# Designing a minibinder against a DNA polymerase V subunit

The binder covers a patch of beta strands and neighbouring loops on the autoproteolytic subunit of translesion error-prone DNA polymerase V. It is an 85-residue minibinder that faces this surface mainly with its second and third helices.

Target sequence: MTDKLTPLGIASPEHKRIELPLATESVQAGFPAPNGGYIDGNLDVNEFLVTSPSSTYIYKVSGDSMKDAGIMHGDYVLVDSSREVRNNDIVVASVDDEFTIKKIVFGKENQLVPCNEEYSSIEINENSRVVIIGPVISVVRKYH

Starting binder sequence: SEEERRRLVRELEEAVRRYAREAERFHRTGEYTEELKEAIRRVARLLYRLAFFGPLSPEGQEAFEQFIVVALAVSDRRDEVERAR

In silico complex, binder last:
Amino acid sequence: MTDKLTPLGIASPEHKRIELPLATESVQAGFPAPNGGYIDGNLDVNEFLVTSPSSTYIYKVSGDSMKDAGIMHGDYVLVDSSREVRNNDIVVASVDDEFTIKKIVFGKENQLVPCNEEYSSIEINENSRVVIIGPVISVVRKYH
Amino acid sequence: SEEERRRLVRELEEAVRRYAREAERFHRTGEYTEELKEAIRRVARLLYRLAFFGPLSPEGQEAFEQFIVVALAVSDRRDEVERAR
């Protein structure tokens, strides 16, 4: 069982501003709303998802090692390498020359812990070939 | 100490440059060499040691970002080599 992230690139430092209407009411699952929500300003999708483009990297998720954290096969994750990593963050790491996604748990030795009982943890120490890229700041799932 | 931190950052900058050279060779030849593996190990070890000093200095962060960009290219090339087999 292999956990695979496919790097797609770094966020563009320049972006076309795309303003989309921001609905102010929630959509209830299972029942159509007779009218849509109210529009209250616009949202630039790039600014919504990305706070530091020059340090934000995008990966495509393959496999299910993070399913208990709600990250599924086919999801895209955005990772900010300039953001401080905190205990229990979901992170992307390079392990043995491959990118992977895990939860970081601080302790005597820090650990990379899968969010799936079928996978094993990885200890981080001076001799491991582990580089923490940064915390996942967003998960994007496309259905179409 | 701050002197040690600055020394480790200079070593990181050098290690990342070597990693980039080995990665370029890998890109050109398709051969995933022991030199490339050792370059990655050295970068990882330096970053591990630098973590004890808190957040990276601006110079350290720049070197780290360069490592990431090169690592993305290596990953892409590895996938390309795998498909060609």
């Amino acid at each position: 069982m292999t956990d695979k992230l496919t790097p797609l690139g770094i966020a563009s430092p320049e972006h076309k501003r795309i303003e989309l209407p921001l609905a102010t009411e929630s959509v209830q699952a299972g029942f159509p709303a007779p009218n849509g929500g109210y529009i209250d300003g616009n949202l630039d999708v790039n600014e919504f998802l990305v706070t530091s483009p020059s340090s934000t990297y995008i990966y495509k998720v393959s496999g299910d090692s993070m399913k208990d954290a709600g990250i599924m096969h086919g999801d895209y994750v955005l990772v900010d390498s300039s953001r401080e990593v905190r205990n229990n963050d979901i992170v992307v790491a390079s392990v043995d020359d491959e990118f992977t996604i895990k939860k970081i748990v601080f302790g005597k030795e820090n650990q990379l812990v899968p969010c799936n009982e079928e996978y094993s943890s990885i200890e981080i120490n001076e001799n491991s070939r582990v580089v923490i890229i940064g915390p996942v700041i967003s998960v994007v799932r496309k259905y179409h | 100490s701050e002197e040690e931190r600055r020394r480790l950052v200079r070593e990181l900058e050098e290690a990342v440059r070597r990693y980039a050279r080995e990665a370029e060779r890998f890109h050109r030849t398709g051969e995933y060499t022991e030199e490339l593996k050792e370059a990655i190990r050295r970068v990882a070890r330096l970053l591990y040691r630098l973590a004890f000093f808190g957040p990276l200095s601006p110079e350290g962060q720049e070197a780290f970002e360069q490592f990431i960009v090169v690592a993305l290219a290596v990953s892409d090339r590895r996938d390309e080599v795998e498909r060609a087999r």

Every structure and effect described here comes from computational prediction, and none is measured.

## 1. Positions 47 and 64

Problem: What happens with tyrosine in place of Leu47 (helix 2) and leucine in place of Phe64 (helix 3)?

Solution: Predicted affinity is far lower than for the starting design. Tyr47 adds a hydrogen bond to the backbone of target Ile132, but Leu64 only grazes target Ser81 and Ile133, where phenylalanine sits snugly. Binder Glu65 also loses its hydrogen bonds to the target.

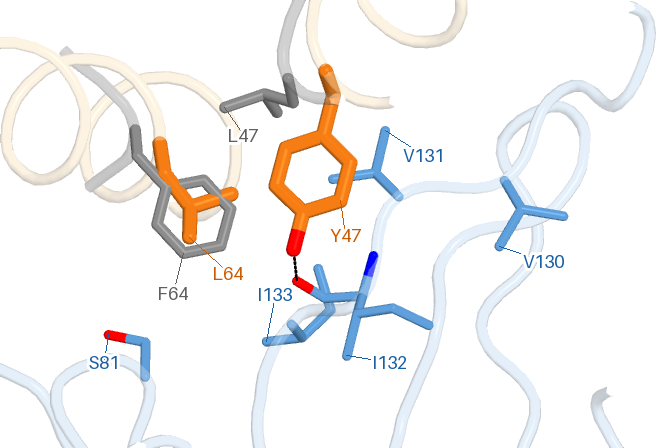
Tyr47 and Leu64 near target Val131 to Ile133, with old side chains gray, new ones orange and target residues blue. Each close-up shows one of several predicted models, with close polar atoms joined by dashes; some don't hold up in repeat predictions, and the text doesn't count them.

## 2. Positions 63 and 72

Problem: How does helix 3 fare with isoleucine in place of Ala63 and asparagine in place of Leu72?

Solution: Predicted binding is improved, making this the best design so far. Asn72 keeps leucine's contacts with target Pro7 and Phe99, gives up Tyr57 and hydrogen-bonds to Tyr59. Neither side chain at 63 steadily touches the target, so the new bond is a plausible cause, though neither replacement is tested alone.

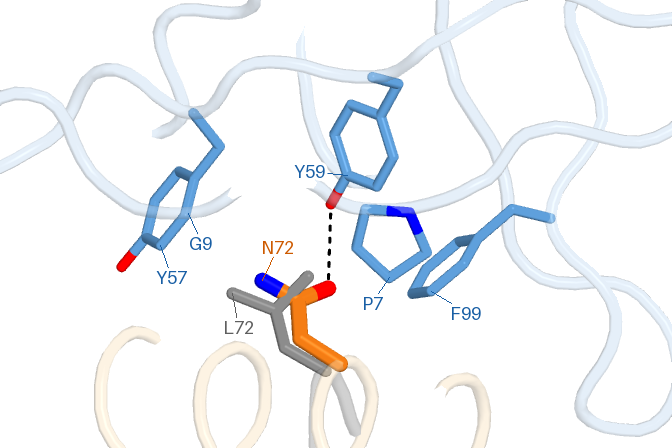
Asparagine replacing Leu72 among target Pro7, Tyr59 and Phe99.

## 3. Positions 40 and 44

Problem: What follows from arginine in place of Ile40 and tyrosine in place of Ala44, both on helix 2?

Solution: The pair is predicted to destabilize the complex greatly. Ile40 rests against target Asp97, and Ala44 against target Arg129. Larger side chains may crowd these loops, but the variant cannot be placed reliably.

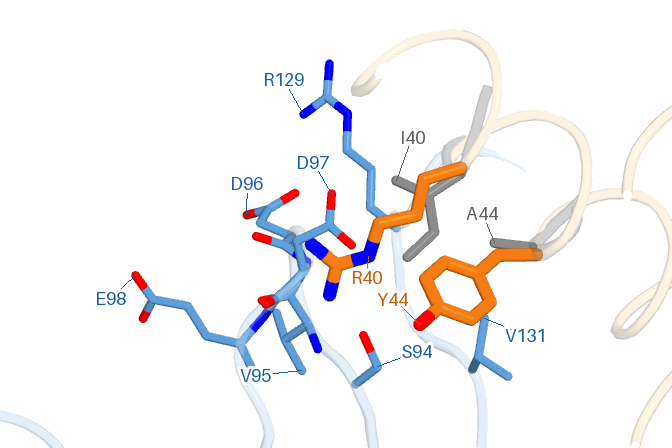
Arg40 and Tyr44 overlaid on the earlier pose, near target Asp97 and Arg129.

## 4. Position 40

Problem: What does tyrosine in place of Ile40 do alone?

Solution: Predicted affinity is much lower. Isoleucine touches target Asp97, but the variant has no dependable binding arrangement, so contacts cannot explain the drop.

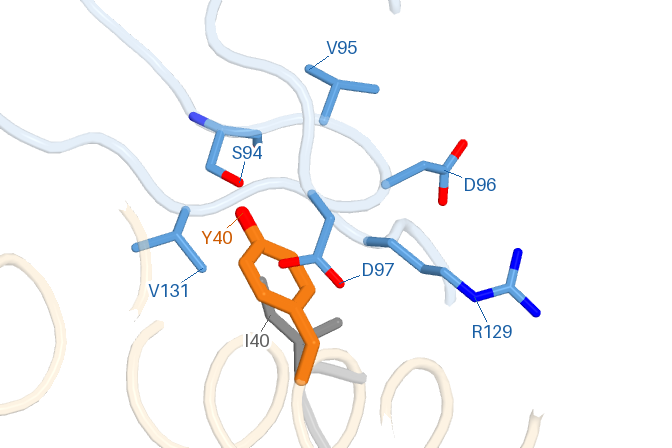
Tyr40 overlaid on the earlier pose, near target Ser94, Asp97 and Arg129.

## 5. Positions 48 and 65

Problem: What is the effect of arginine in place of both Tyr48 (helix 2) and Glu65 (helix 3)?

Solution: Predicted binding is sharply reduced. Tyr48 lies along target Ile124 to Glu126, and Glu65 hydrogen-bonds to target Tyr57 and Ser81. Reversing the charge at 65 could break those bonds, although the variant's placement is uncertain.

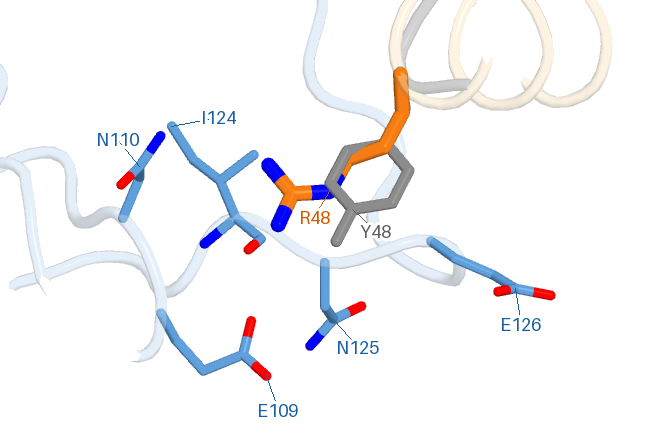
Arg48 overlaid on the earlier pose, beside target Ile124 to Glu126.

## 6. Position 32

Problem: How does arginine in place of Tyr32, in a binder loop, affect the complex?

Solution: It is predicted to stabilize the complex and is carried forward. A hydrogen bond to target Asp97 becomes a salt bridge, and binder Arg78 moves its salt bridge from target Glu98 to Asp97. Positive charge seems to suit this acidic loop here.

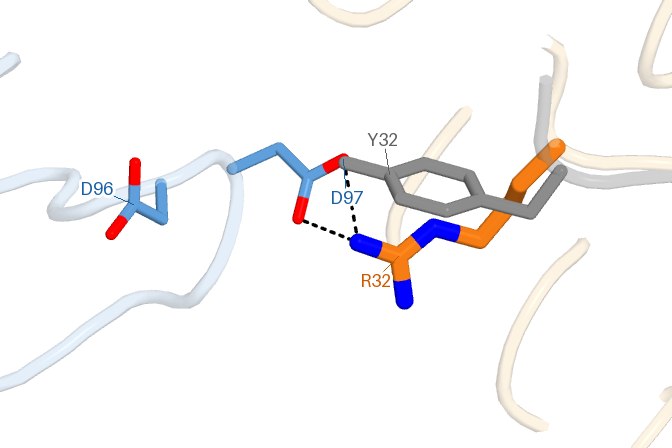
Arginine replacing Tyr32 beside target Asp96 and Asp97.

## 7. Positions 71 and 79

Problem: What comes of tyrosine in place of Ala71 and glutamine in place of Asp79, on helix 3?

Solution: Predicted affinity is far lower. Where alanine just brushes target Phe99, Tyr71 hydrogen-bonds to target Ser94 and the backbone of Asp97 and Glu98. However, neutral Gln79 forfeits the salt bridge to target Lys4, and binder Asn72 leaves target Phe99. These losses may outweigh the gains.

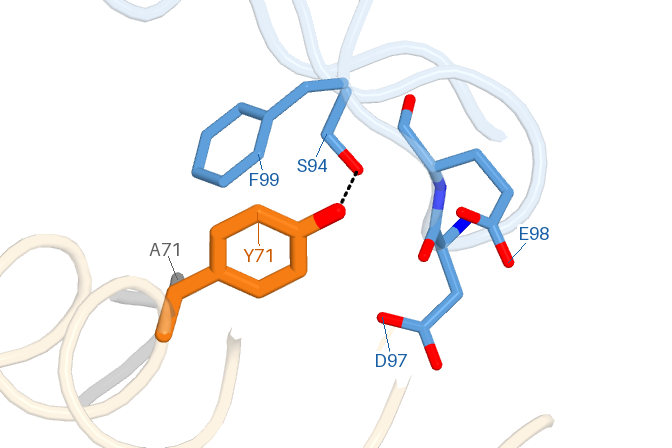
Tyrosine replacing Ala71 near target Ser94, Asp97 and Phe99.

## 8. Positions 47 and 64

Problem: What about phenylalanine in place of Leu47 and valine in place of Phe64?

Solution: Predicted binding is reduced. Phe47 still meets target Val131, but Val64 loses the ring's hold on target Val131 and Ile133. Both variants that shrink residue 64 fare worse, suggesting that bulk matters there, though both also alter 47.

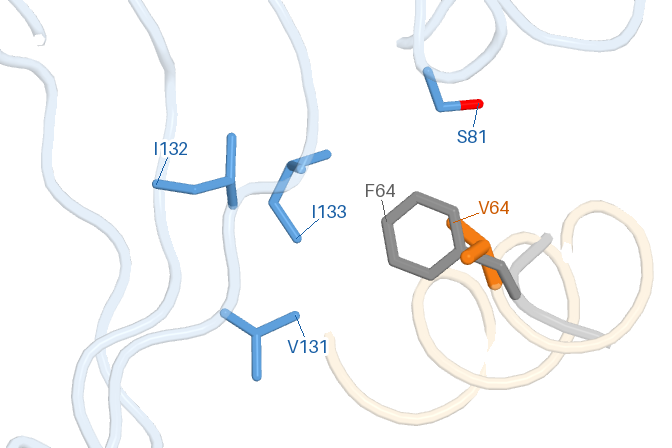
Valine replacing Phe64 near target Val131 and Ile133.

## 9. Positions 40 and 41

Problem: How does helix 2 fare with tyrosine in place of both Ile40 and Arg41?

Solution: Predicted affinity is higher, and both join the best design so far. Tyr40 reaches beyond isoleucine's contact with target Asp97, hydrogen-bonding to target Ser94 and the backbone of Ser94, Asp97 and Arg129. Tyr41 removes a positive charge beside target Arg129 and hydrogen-bonds to target Asn127. Since Tyr40 fares badly in variant 4, it probably depends on Tyr41, Arg32 or both.

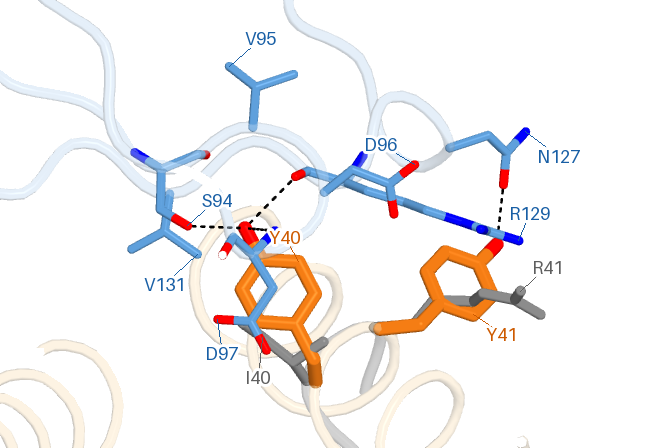
Tyr40 and Tyr41 among target Ser94, Asp97, Asn127 and Arg129.

## 10. Positions 61 and 65

Problem: What happens on helix 3 with glutamate in place of Gln61 and tyrosine in place of Glu65?

Solution: These replacements are predicted to destabilize the complex. Glu61 lacks the amide that hydrogen-bonds to the backbone of target Ser81. Tyr65 touches that serine but loses glutamate's hydrogen bonds to it and to target Tyr57. Either loss could contribute.

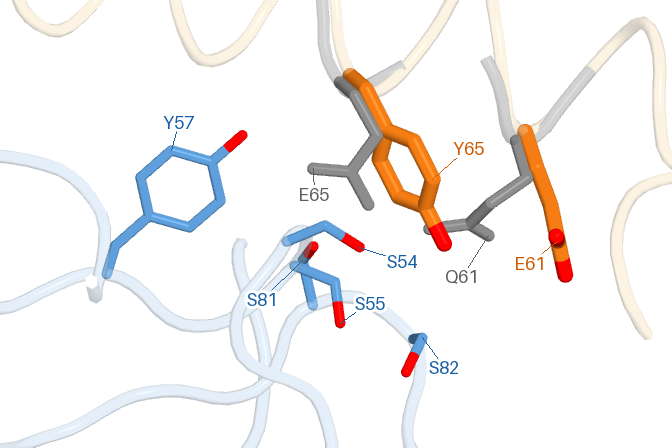
Glu61 and Tyr65 near target Tyr57, Ser81 and Ser82.

## 11. Positions 61 and 67

Problem: What follows from leucine in place of Gln61 and aspartate in place of Phe67, on helix 3?

Solution: Predicted binding is greatly reduced, and no trustworthy pose emerges. Leucine cannot supply glutamine's hydrogen bond to target Ser81, while aspartate would put charge where a ring covers hydrophobic target Val131. Both are plausible costs.

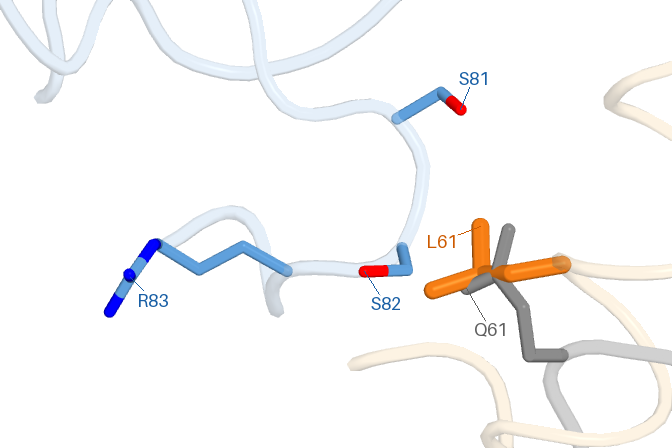
Leucine replacing Gln61 near target Ser81 and Ser82.

## 12. Position 67

Problem: What does tyrosine in place of Phe67 do?

Solution: Predicted binding is essentially unchanged, so Phe67 stays. Either ring rests on target Val131, which apparently tolerates the added hydroxyl, although binder Tyr41 loses its bond to target Asn127.

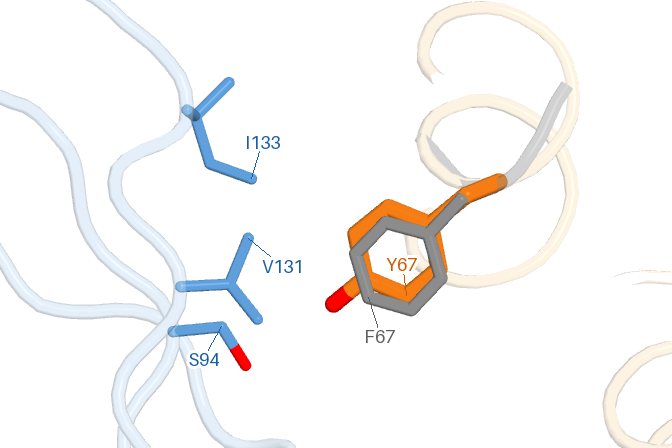
Tyrosine replacing Phe67 beside target Val131.

## 13. Position 71

Problem: What is the effect of leucine in place of Ala71?

Solution: Predicted affinity is about the same, and alanine is retained. Leucine makes fuller contact with target Phe99, but binder Tyr19 no longer lies against target Asp97, perhaps offsetting the gain.

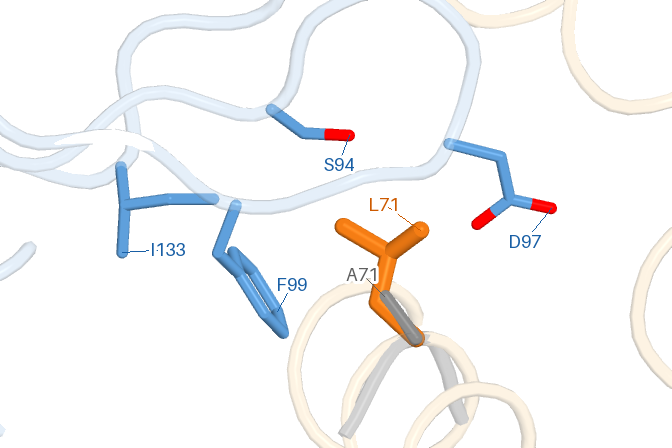
Leucine replacing Ala71 near target Asp97 and Phe99.

## 14. Position 48

Problem: How does arginine in place of Tyr48 fare alone?

Solution: Predicted binding holds roughly level, and Tyr48 remains. Arginine trades some of the ring's packing for hydrogen bonds to the target backbone at Asn125, Glu126, Ser128 and Val130. This points to Arg65 as the trouble in variant 5, though the surrounding design has since changed.

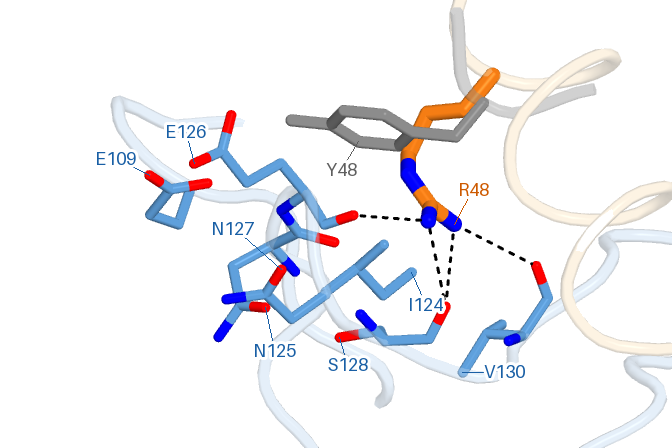
Arginine replacing Tyr48 near target Asn125, Glu126, Ser128 and Val130.

## 15. Position 32

Problem: What comes of alanine in place of Arg32?

Solution: Predicted affinity hardly moves, and Arg32 is kept. In the best design so far, arginine only skims target Asp96 to Glu98, so alanine, with no steady contact, probably has little to lose. A residue's value can shift as the interface changes.

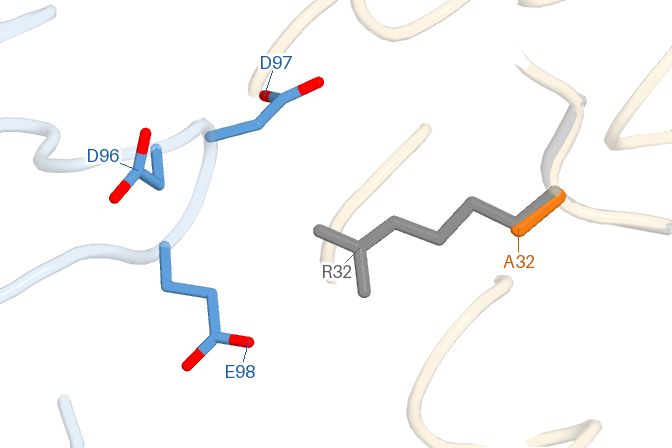
Alanine replacing Arg32 near target Asp96 to Glu98.

## 16. Positions 68 and 75

Problem: What happens on helix 3 with glycine in place of Ile68 and asparagine in place of Ser75?

Solution: The pair is predicted to destabilize the complex severely. Ile68 covers target Tyr57 and Ile133, while Ser75 fits against target Pro7 and Phe99. Glycine may leave a gap and loosen the helix, but the variant's pose is too uncertain to tell.

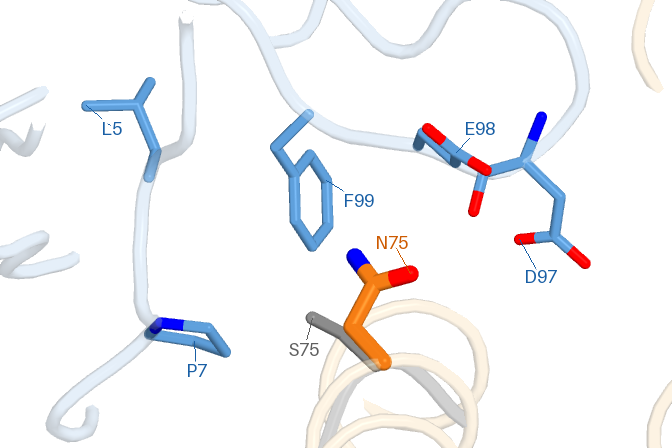
Asn75 overlaid on the earlier pose, near target Pro7 and Phe99.

## What this target wants

The overall best is variant 9, with predicted binding far better than at the start. It carries Arg32, Tyr40, Tyr41, Ile63 and Asn72.

Final binder sequence: SEEERRRLVRELEEAVRRYAREAERFHRTGERTEELKEAYYRVARLLYRLAFFGPLSPEGQEIFEQFIVVANAVSDRRDEVERAR

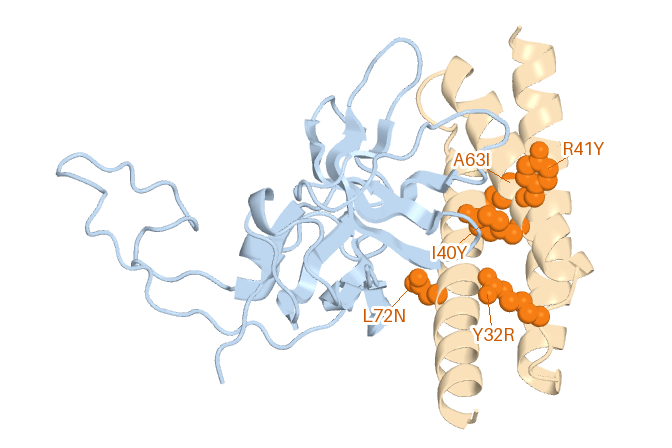
The final complex, with the target pale blue, the binder pale orange and side chains that differ from the start as orange spheres.

The predictions favor a hydrophobic centre, with binder Leu47, Phe64, Ile68 and an aromatic ring at 67 covering target Val131 and Ile133. Around it, they favor matched polar partners: Gln61 and Glu65 for target Ser81 and Tyr57, Asn72 for target Tyr59, Arg78 for target Asp97, and Asp79 for target Lys4. Tyrosines at 40 and 41 are favored together, spanning the target loops that bear Asp97 and Arg129.

In this setting, the binder tolerates alanine at 32, arginine at 48 and leucine at 71. Mostly on the evidence of paired replacements, the predictions argue against shrinking 64 or 68, putting charge at 67, adding bulk at 44, or giving up the polar contacts at 61, 65 and 79.